Mutating a minibinder against ribonuclease VapC

The target is the bacterial ribonuclease VapC, with the sequence MKNNSLIYLLDTNVCIMYLKGKSLSINHHLDNLEPEKIAVCSVVKAELFYGSMRSNNLQKAIAVQKIFIEQFVSLPFDDECAENYGKIRADLANSGTPISSNDIQIASIALVNNLILVTHNVREFKRVKGLQIEDWEIV

The starting binder has the sequence MTIEEEFAGLTPEQSLYKMNDKLAKEAIRLAQEDEDADVEVFLAYLAAAKALRAGIDYLERASQ

Backbone model:
Amino acid sequence: MKNNSLIYLLDTNVCIMYLKGKSLSINHHLDNLEPEKIAVCSVVKAELFYGSMRSNNLQKAIAVQKIFIEQFVSLPFDDECAENYGKIRADLANSGTPISSNDIQIASIALVNNLILVTHNVREFKRVKGLQIEDWEIV
Amino acid sequence: MTIEEEFAGLTPEQSLYKMNDKLAKEAIRLAQEDEDADVEVFLAYLAAAKALRAGIDYLERASQ
């Protein structure tokens, strides 16, 4: 079921920065990429919806987020991701360098689908073996 | 660039992706520029975005 054109998986903060127009670099990258190359995952969507449900204008925030999400392929945290999650979490625990459960889930989705994770949180995600990372906020 | 030039050479699936991209960019721009914009406008844009996504998904499934 994988889309052969997919290249990138966006983390939550990248999505937030784009939606709020807070990074010219992120906006430039997204505006110059074909949207069929970009995925968002269910874990990132859960985090985005948590944020919008806390908004003073939640109906508008939710609608705008859904419009944004509808551009991209949506990837689930499925059983294959769950196996990869277990391996990643055990490796990180054994090296004494844990990262959050949500971040491990995002990393597992990127690895299973052979995608580049777009994130500014390079320090933590670099701990995940085999994960390809790009940071669209650096110069 | 004209609309004809922007869509030239695209497959139907690629064209639906481009339409959805343009829709989302306009909705996001409006949300950023007009804090008081009527939520009904965004609900209308969302309905269109969902239809474009459904068309994309249909074409991708049909090509397998």
């Amino acid at each position: 079921m994988k889309n052969n054109s997919l290249i990138y998986l966006l983390d939550t903060n990248v999505c937030i920065m784009y939606l709020k127009g807070k990074s010219l670099s992120i906006n430039h990258h997204l505006d110059n990429l074909e949207p069929e190359k970009i995925a968002v995952c269910s874990v990132v969507k859960a985090e985005l919806f948590y944020g919008s449900m806390r908004s003073n204008n939640l109906q508008k925030a939710i609608a705008v987020q859904k419009i944004f999400i509808e551009q991209f392929v949506s990837l689930p945290f499925d059983d294959e991701c769950a196996e990869n999650y277990g391996k990643i979490r055990a490796d990180l625990a054994n090296s004494g360098t844990p990262i959050s459960s949500n971040d491990i889930q995002i990393a597992s989705i990127a690895l299973v689908n052979n995608l580049i994770l777009v994130t500014h949180n390079v320090r933590e995600f670099k701990r995940v073996k085999g994960l390809q990372i790009e940071d669209w906020e650096i110069v | 660039m004209t609309i004809e030039e922007e869509f030239a050479g695209l497959t139907p699936e690629q064209s639906l992706y481009k339409m959805n991209d343009k829709l989302a960019k306009e909705a996001i721009r409006l949300a950023q520029e007009d804090e008081d914009a009527d939520v009904e406008v965004f609900l209308a844009y969302l309905a269109a975005a969902k239809a474009l996504r459904a068309g994309i998904d249909y074409l991708e499934r049909a090509s397998q």

All structures and binding outcomes described here are computational predictions, and none comes from an assay.

The first mutant of the binder, Ala31Val/Phe42Tyr/Ala49Pro, is predicted to impair binding severely relative to the incumbent, the best design so far. In the starting design, Ala31 rests on target Val64, Phe42 on target Lys60 and Val64, and Ala49 on target Glu70. The mutant cannot be placed reliably. Proline probably disrupts the binder's third helix, although the larger side chains beside target Val64 may contribute.

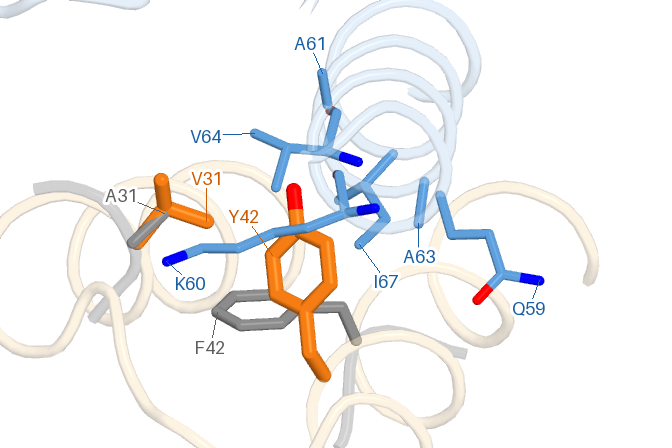
Phe42Tyr and Ala31Val, overlaid on the incumbent's pose near target Lys60 and Val64, with old side chains gray, new ones orange and target residues blue. Throughout, dashed lines are the polar contacts of just the one model drawn; the text follows the consensus of the predictions, so the two can differ.

Asp21Glu/Ile28Lys/Asp36Ser underperforms badly in silico. In the incumbent, Asp21 touches target Pro35, Asp36 has no steady partner, and Ile28 sits against target Tyr18, Leu19 and Phe68. No dependable binding mode emerges for the mutant. The likeliest cause is lysine, since burying a charge among hydrophobic side chains is costly.

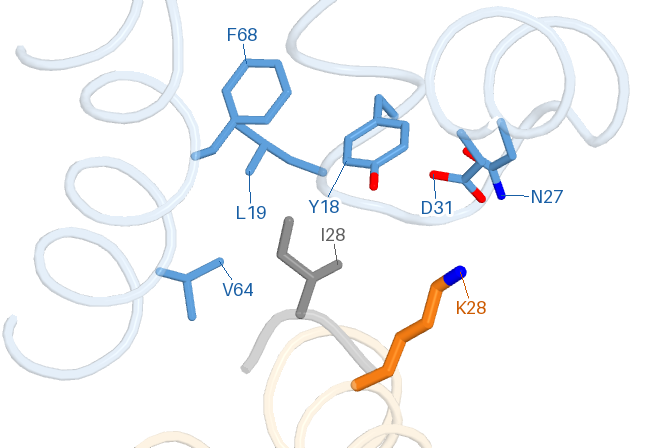
Ile28Lys near target Tyr18, Leu19 and Phe68.

With Tyr17Gln/Glu35Pro/Phe42Tyr, predicted binding is reduced. Pro35 of the binder retains the backbone hydrogen bond to target Lys60, and Tyr42 keeps the partners of phenylalanine. Gln17, however, gives up the packing of tyrosine on target Pro35 and Glu36, which suggests that a ring is useful here. Binder Asn20 and Arg53 also lose hydrogen bonds to the target backbone at Glu70 and Phe72, respectively.

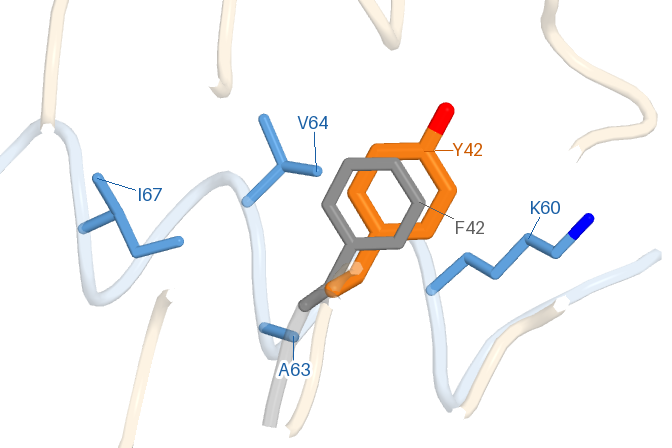
Phe42Tyr beside target Lys60 and Val64.

Tyr17Glu/Ile28Val/Ala37Ile is computed to be unfavorable. Glu17 finds no lasting contact and may be repelled by target Glu36. Val28, one carbon smaller than isoleucine, still meets target Tyr18 and Leu19 but no longer reaches Phe68. Ile37 loses alanine's faint contact with target Lys60, and the binder's Asn20 and Glu35 lose their hydrogen bonds. Poorer packing at both 17 and 28 plausibly contributes.

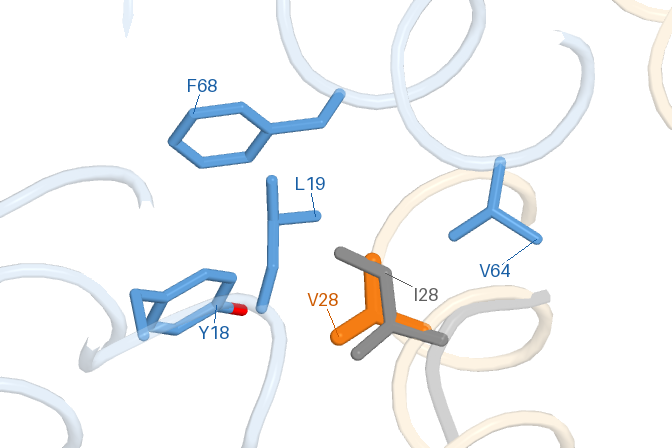
Ile28Val with target Tyr18, Leu19 and Phe68.

The mutant Ala24Val/Lys25Arg/Leu46Phe is predicted to destabilize the complex greatly. Val24 leans on target Ile67, whereas alanine lay against Gln71. Arg25 keeps the salt bridge to target Asp31 but not the hydrogen bond to its backbone, and Phe46 adds target Glu70 to leucine's partners, Lys66 and Ile67. Nearby, binder Asn20 switches its hydrogen bond from target Glu70 to Gln71. The extra bulk may displace the helices, though the contacts do not explain so large a loss.

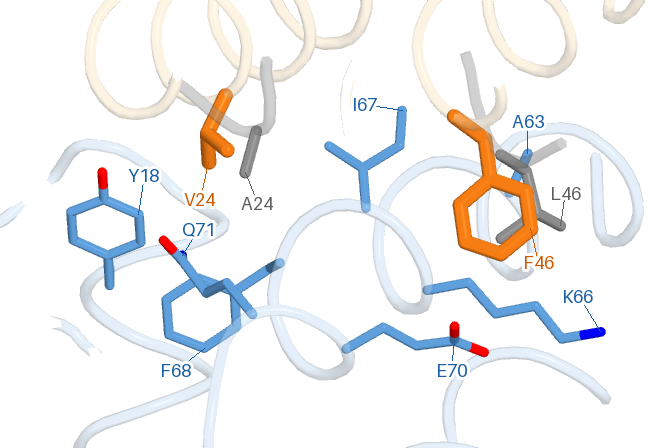
Leu46Phe and Ala24Val around target Lys66, Ile67, Glu70 and Gln71.

Leu46Phe/Arg53Lys/Glu60Ser underperforms the incumbent in silico. Arg53 donates hydrogen bonds to the target backbone at Glu70, Gln71 and Phe72, whereas Lys53 only grazes Glu70. The broad guanidinium group of arginine can span neighboring carbonyls more readily than an amine, which probably explains part of the loss. Phe46 again reaches target Glu70 while binder Ala49 loses it, and Ser60 forfeits only a marginal contact with target Asn3.

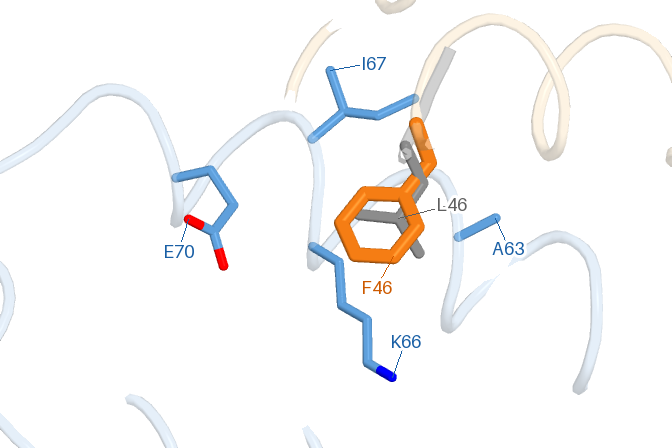
Leu46Phe beside target Lys66, Ile67 and Glu70.

For Tyr17Phe/Tyr45Lys, predicted binding is sharply reduced. The model gives no trustworthy arrangement of the two chains. Phe17 preserves the ring that lay on target Pro35 and Glu36, removing only a hydroxyl. Lys45 is the more drastic mutation and the stronger suspect, because it replaces an aromatic cover for target Ile67 with a flexible, charged chain.

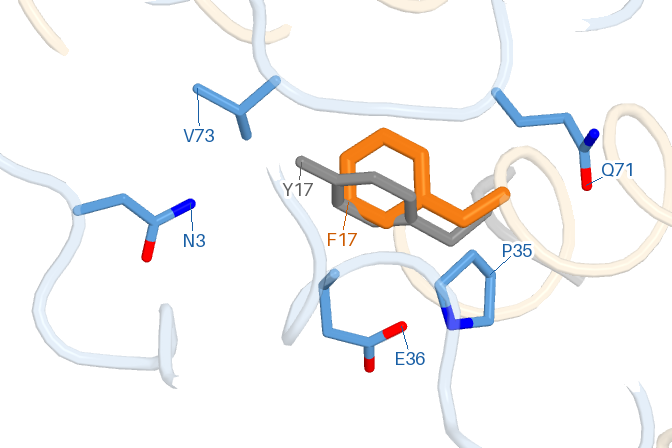
Tyr17Phe, overlaid on the incumbent's pose near target Pro35 and Glu36.

Ala31Arg/Tyr45Glu is computed to be highly unfavorable. The incumbent's Ala31 and Tyr45 pack against target Val64 and Ile67, and with both replaced, the binder's position becomes uncertain. Each mutation brings a charge to a hydrophobic surface, and arginine also needs far more room than alanine. Either could account for the result.

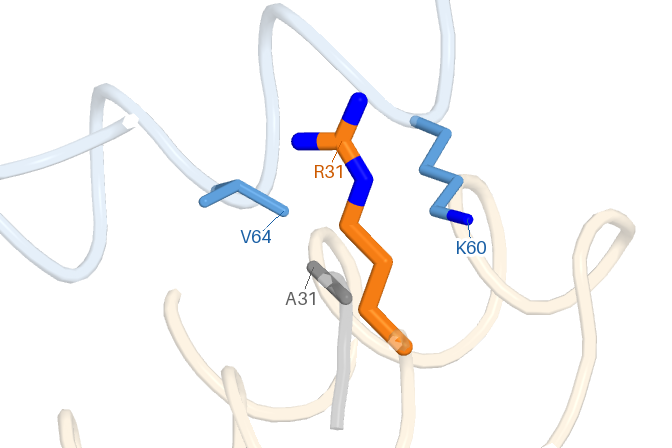
Ala31Arg, overlaid on the incumbent's pose near target Lys60 and Val64.

Tyr17Trp/Lys25Arg/Lys50Arg is predicted to improve binding, and it becomes the incumbent. Arg50 forms a salt bridge with target Glu70, against which lysine only packed, though it remains close to the like charge of target Lys66. Arg25 preserves all the interactions with target Asp31. Trp17 contacts target Met1 in place of Pro35 and Glu36. The salt bridge may help, but binder Asn20 and Arg53 each lose a hydrogen bond, and no single mutation can be credited.

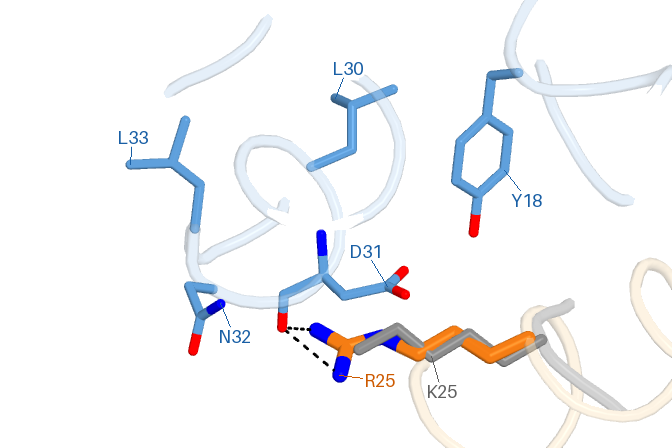
Lys25Arg beside target Asp31 and Leu30.

Asn20Asp/Ala27Arg falls far below the new incumbent in silico. Beforehand, Asn20 just brushes target Gln71 and Ala27 fits against target Ile67; afterward, no convincing complex is modelled. Arginine is probably too large and polar for the alanine's place. Aspartate also lacks the donor with which asparagine bonded to the backbone of target Glu70 in the starting design.

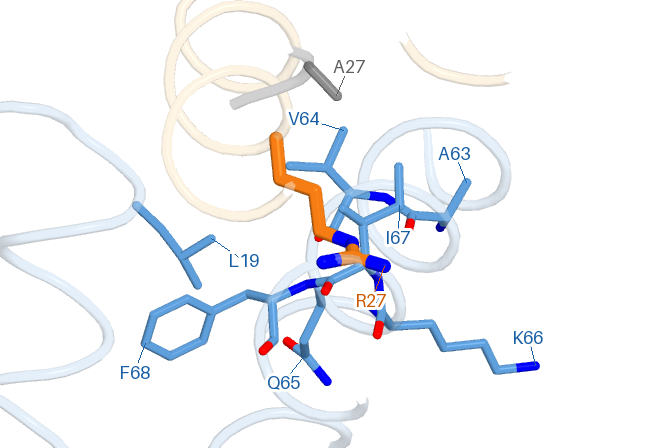
Ala27Arg, overlaid on the incumbent's pose near target Val64, Ile67 and Phe68.

Ala24Leu/Gln32Asn is predicted to weaken binding drastically. In the incumbent, Ala24 lies against target Gln71, while Gln32 hydrogen bonds to the backbone of target Tyr18 and Leu19 and packs on Lys20 and Gly21. The mutant's docking is unresolved. Asparagine may be too short to make those bonds, and leucine may crowd position 24, as valine possibly did.

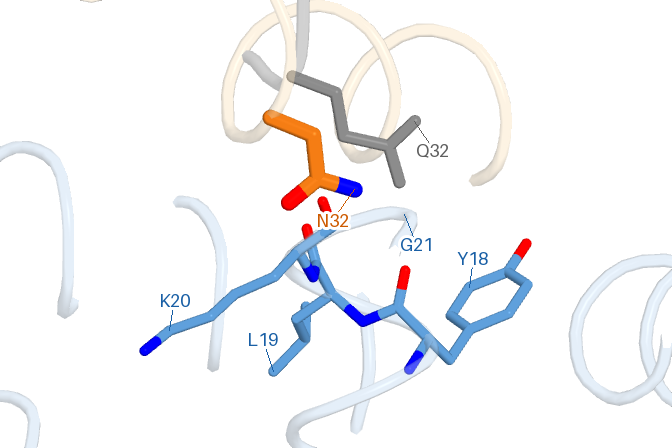
Gln32Asn, overlaid on the incumbent's pose near target Tyr18, Leu19, Lys20 and Gly21.

Asp21Ser/Arg25Lys outperforms the incumbent in silico and replaces it. Asp21 had only slight contact with target Pro35 and Gln71, but Ser21 packs on the former and hydrogen bonds to the latter. The restored Lys25 keeps the salt bridge to target Asp31, without the backbone bond. Elsewhere, Trp17 gains target Glu36, Ala24 gains target Ile67, and Arg53 recovers its bond to target Phe72. A small, neutral residue at 21 may let the helix settle closer, although its effect is not isolated.

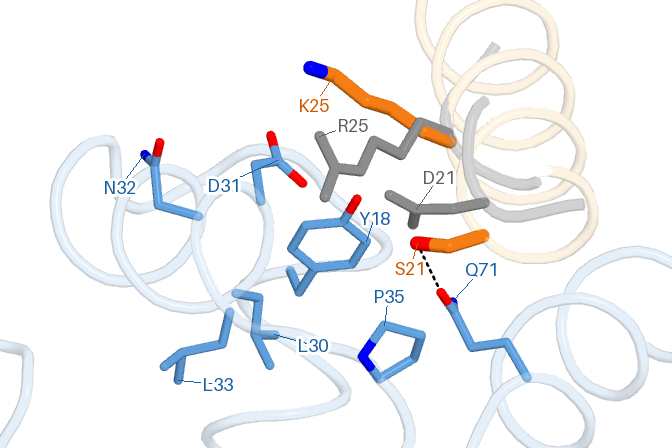
Arg25Lys and Asp21Ser near target Asp31, Pro35 and Gln71.

With Ala24Arg/Ala31Arg/Gln32Gly, predicted binding is greatly reduced. The alanines had nestled against target Ile67, Gln71 and Val64, and two arginines are unlikely to fit the same spaces. Glycine removes the side chain that bonded to target Tyr18 and Leu19, and it tends to weaken helices. The mutant has no well-defined placement, so these effects cannot be separated.

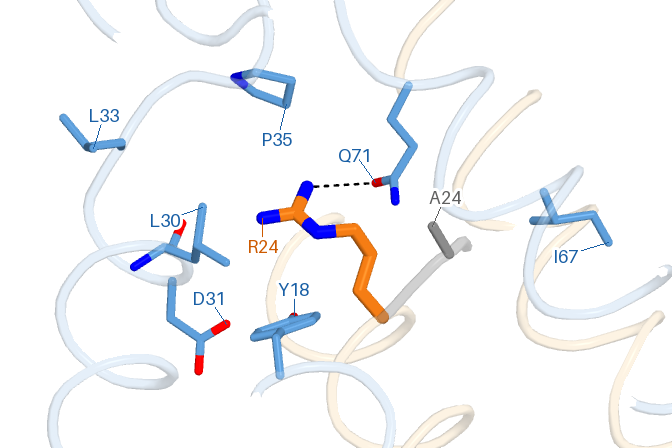
Ala24Arg near target Pro35, Ile67 and Gln71.

Arg50Lys/Glu60Lys/Ala62Leu is predicted to stabilize the complex, and all three mutations are carried forward. Lys50 gives up the salt bridge to target Glu70 but also escapes the close approach to target Lys66. Binder positions 60 and 62 have no steady target contact before or after. The gains appear elsewhere: Trp17 packs on target Gln71, Tyr45 packs on target Ile67, and Asn20 bonds to the backbone of target Glu70 again. The effect may be indirect, and the salt bridge appears dispensable.

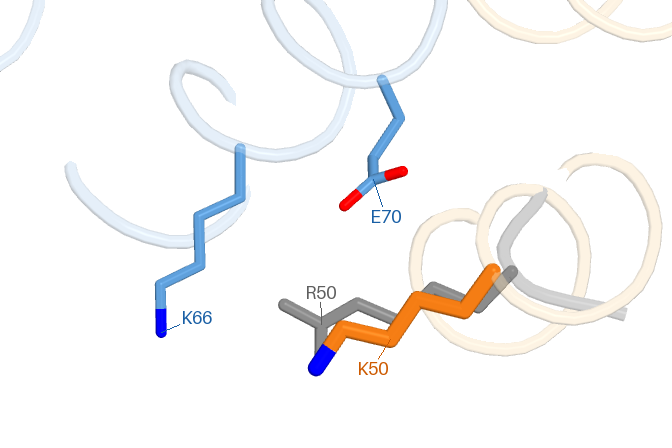
Arg50Lys beside target Lys66 and Glu70.

Ala27Val/Leu46His/Ala49Val is computed to be strongly unfavorable. Val27 stays on target Ile67, and His46 keeps leucine's partners while adding a hydrogen bond to target Glu70. Val49 shifts from target Glu70 to Ile67, which binder Tyr45 no longer touches. The valines may crowd that isoleucine, and they suit helices less well than alanine. The new hydrogen bond evidently does not compensate.

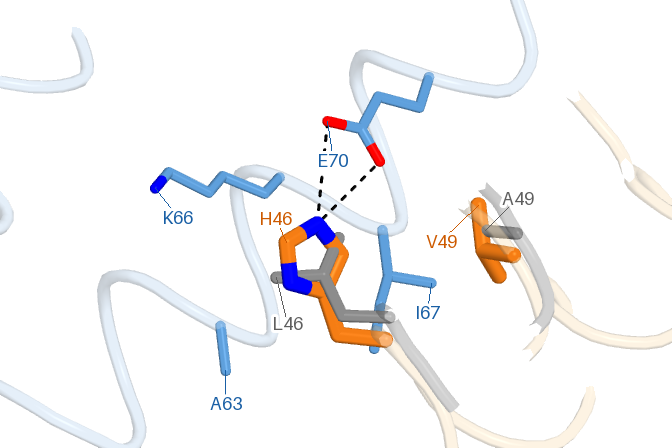
Leu46His and Ala49Val near target Lys66, Ile67 and Glu70.

Glu26Ala/Ala37Val leaves predicted binding essentially unchanged, and the incumbent is retained. Position 26 has no steady partner with either side chain, and Val37, like alanine, only skims target Lys60. Binder Asp34 loses a backbone hydrogen bond to that lysine at little apparent cost. Both mutated positions seem peripheral to the interface.

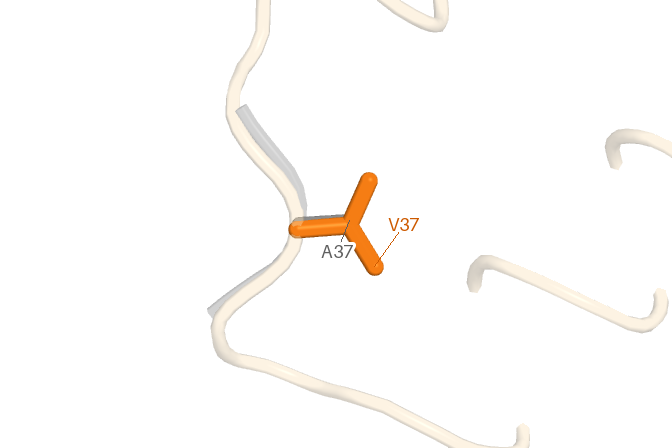
Ala37Val, with no target residue close enough to be drawn.

The best design overall is thus the one produced by Arg50Lys/Glu60Lys/Ala62Leu. It far outperforms the starting design in silico, and its interface is modelled with confidence. Because positions 25 and 50 return to lysine, its net mutations are Tyr17Trp/Asp21Ser/Glu60Lys/Ala62Leu.

Its sequence is MTIEEEFAGLTPEQSLWKMNSKLAKEAIRLAQEDEDADVEVFLAYLAAAKALRAGIDYLKRLSQ

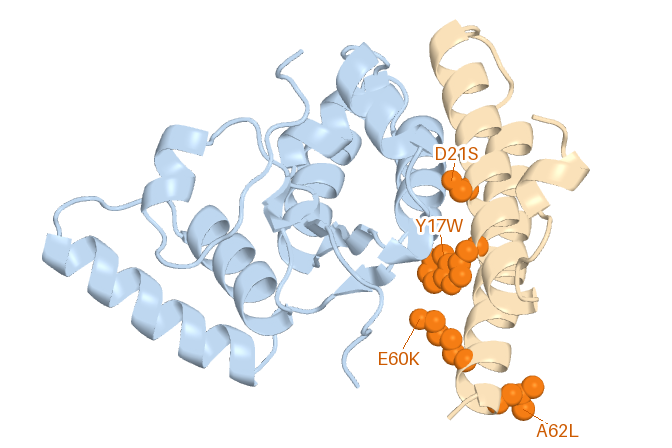
The final complex, with the target pale blue, the binder pale orange and side chains that differ from the start as orange spheres.

The predictions favor a binder that covers the target's hydrophobic surface closely, although every mutant combines changes and so each preference is an inference. Binder Ile28 supplies a branched nonpolar side chain for target Tyr18, Leu19 and Phe68. Phe42, Tyr45 and Leu46 cover target Val64 and Ile67, while alanines at 24, 27, 31 and 49 allow a close approach. Position 17 appears to suit a large aromatic residue: in the final design, tryptophan spans target Pro35, Glu36, Gln71, Phe72 and Val73.

Around this core, the predictions favor polar groups with the appropriate reach. Binder Gln32 bonds to the target backbone at Tyr18 and Leu19, Asn20 at Glu70, and Arg53 at Glu70 and Phe72. A small Ser21 pairs with target Gln71, and lysine or arginine at 25 with target Asp31. The binder's loop also meets target Lys60 through the backbone of Asp34 and Glu35.

The changes to avoid, by these predictions, are enlarging the four interface alanines, putting charges at 28 or 45, removing the ring at 17, trimming Ile28, Gln32 or Arg53, and placing proline within a helix. Phenylalanine and histidine at 46 also appear only in mutants that underperform in silico, despite their added contact with target Glu70.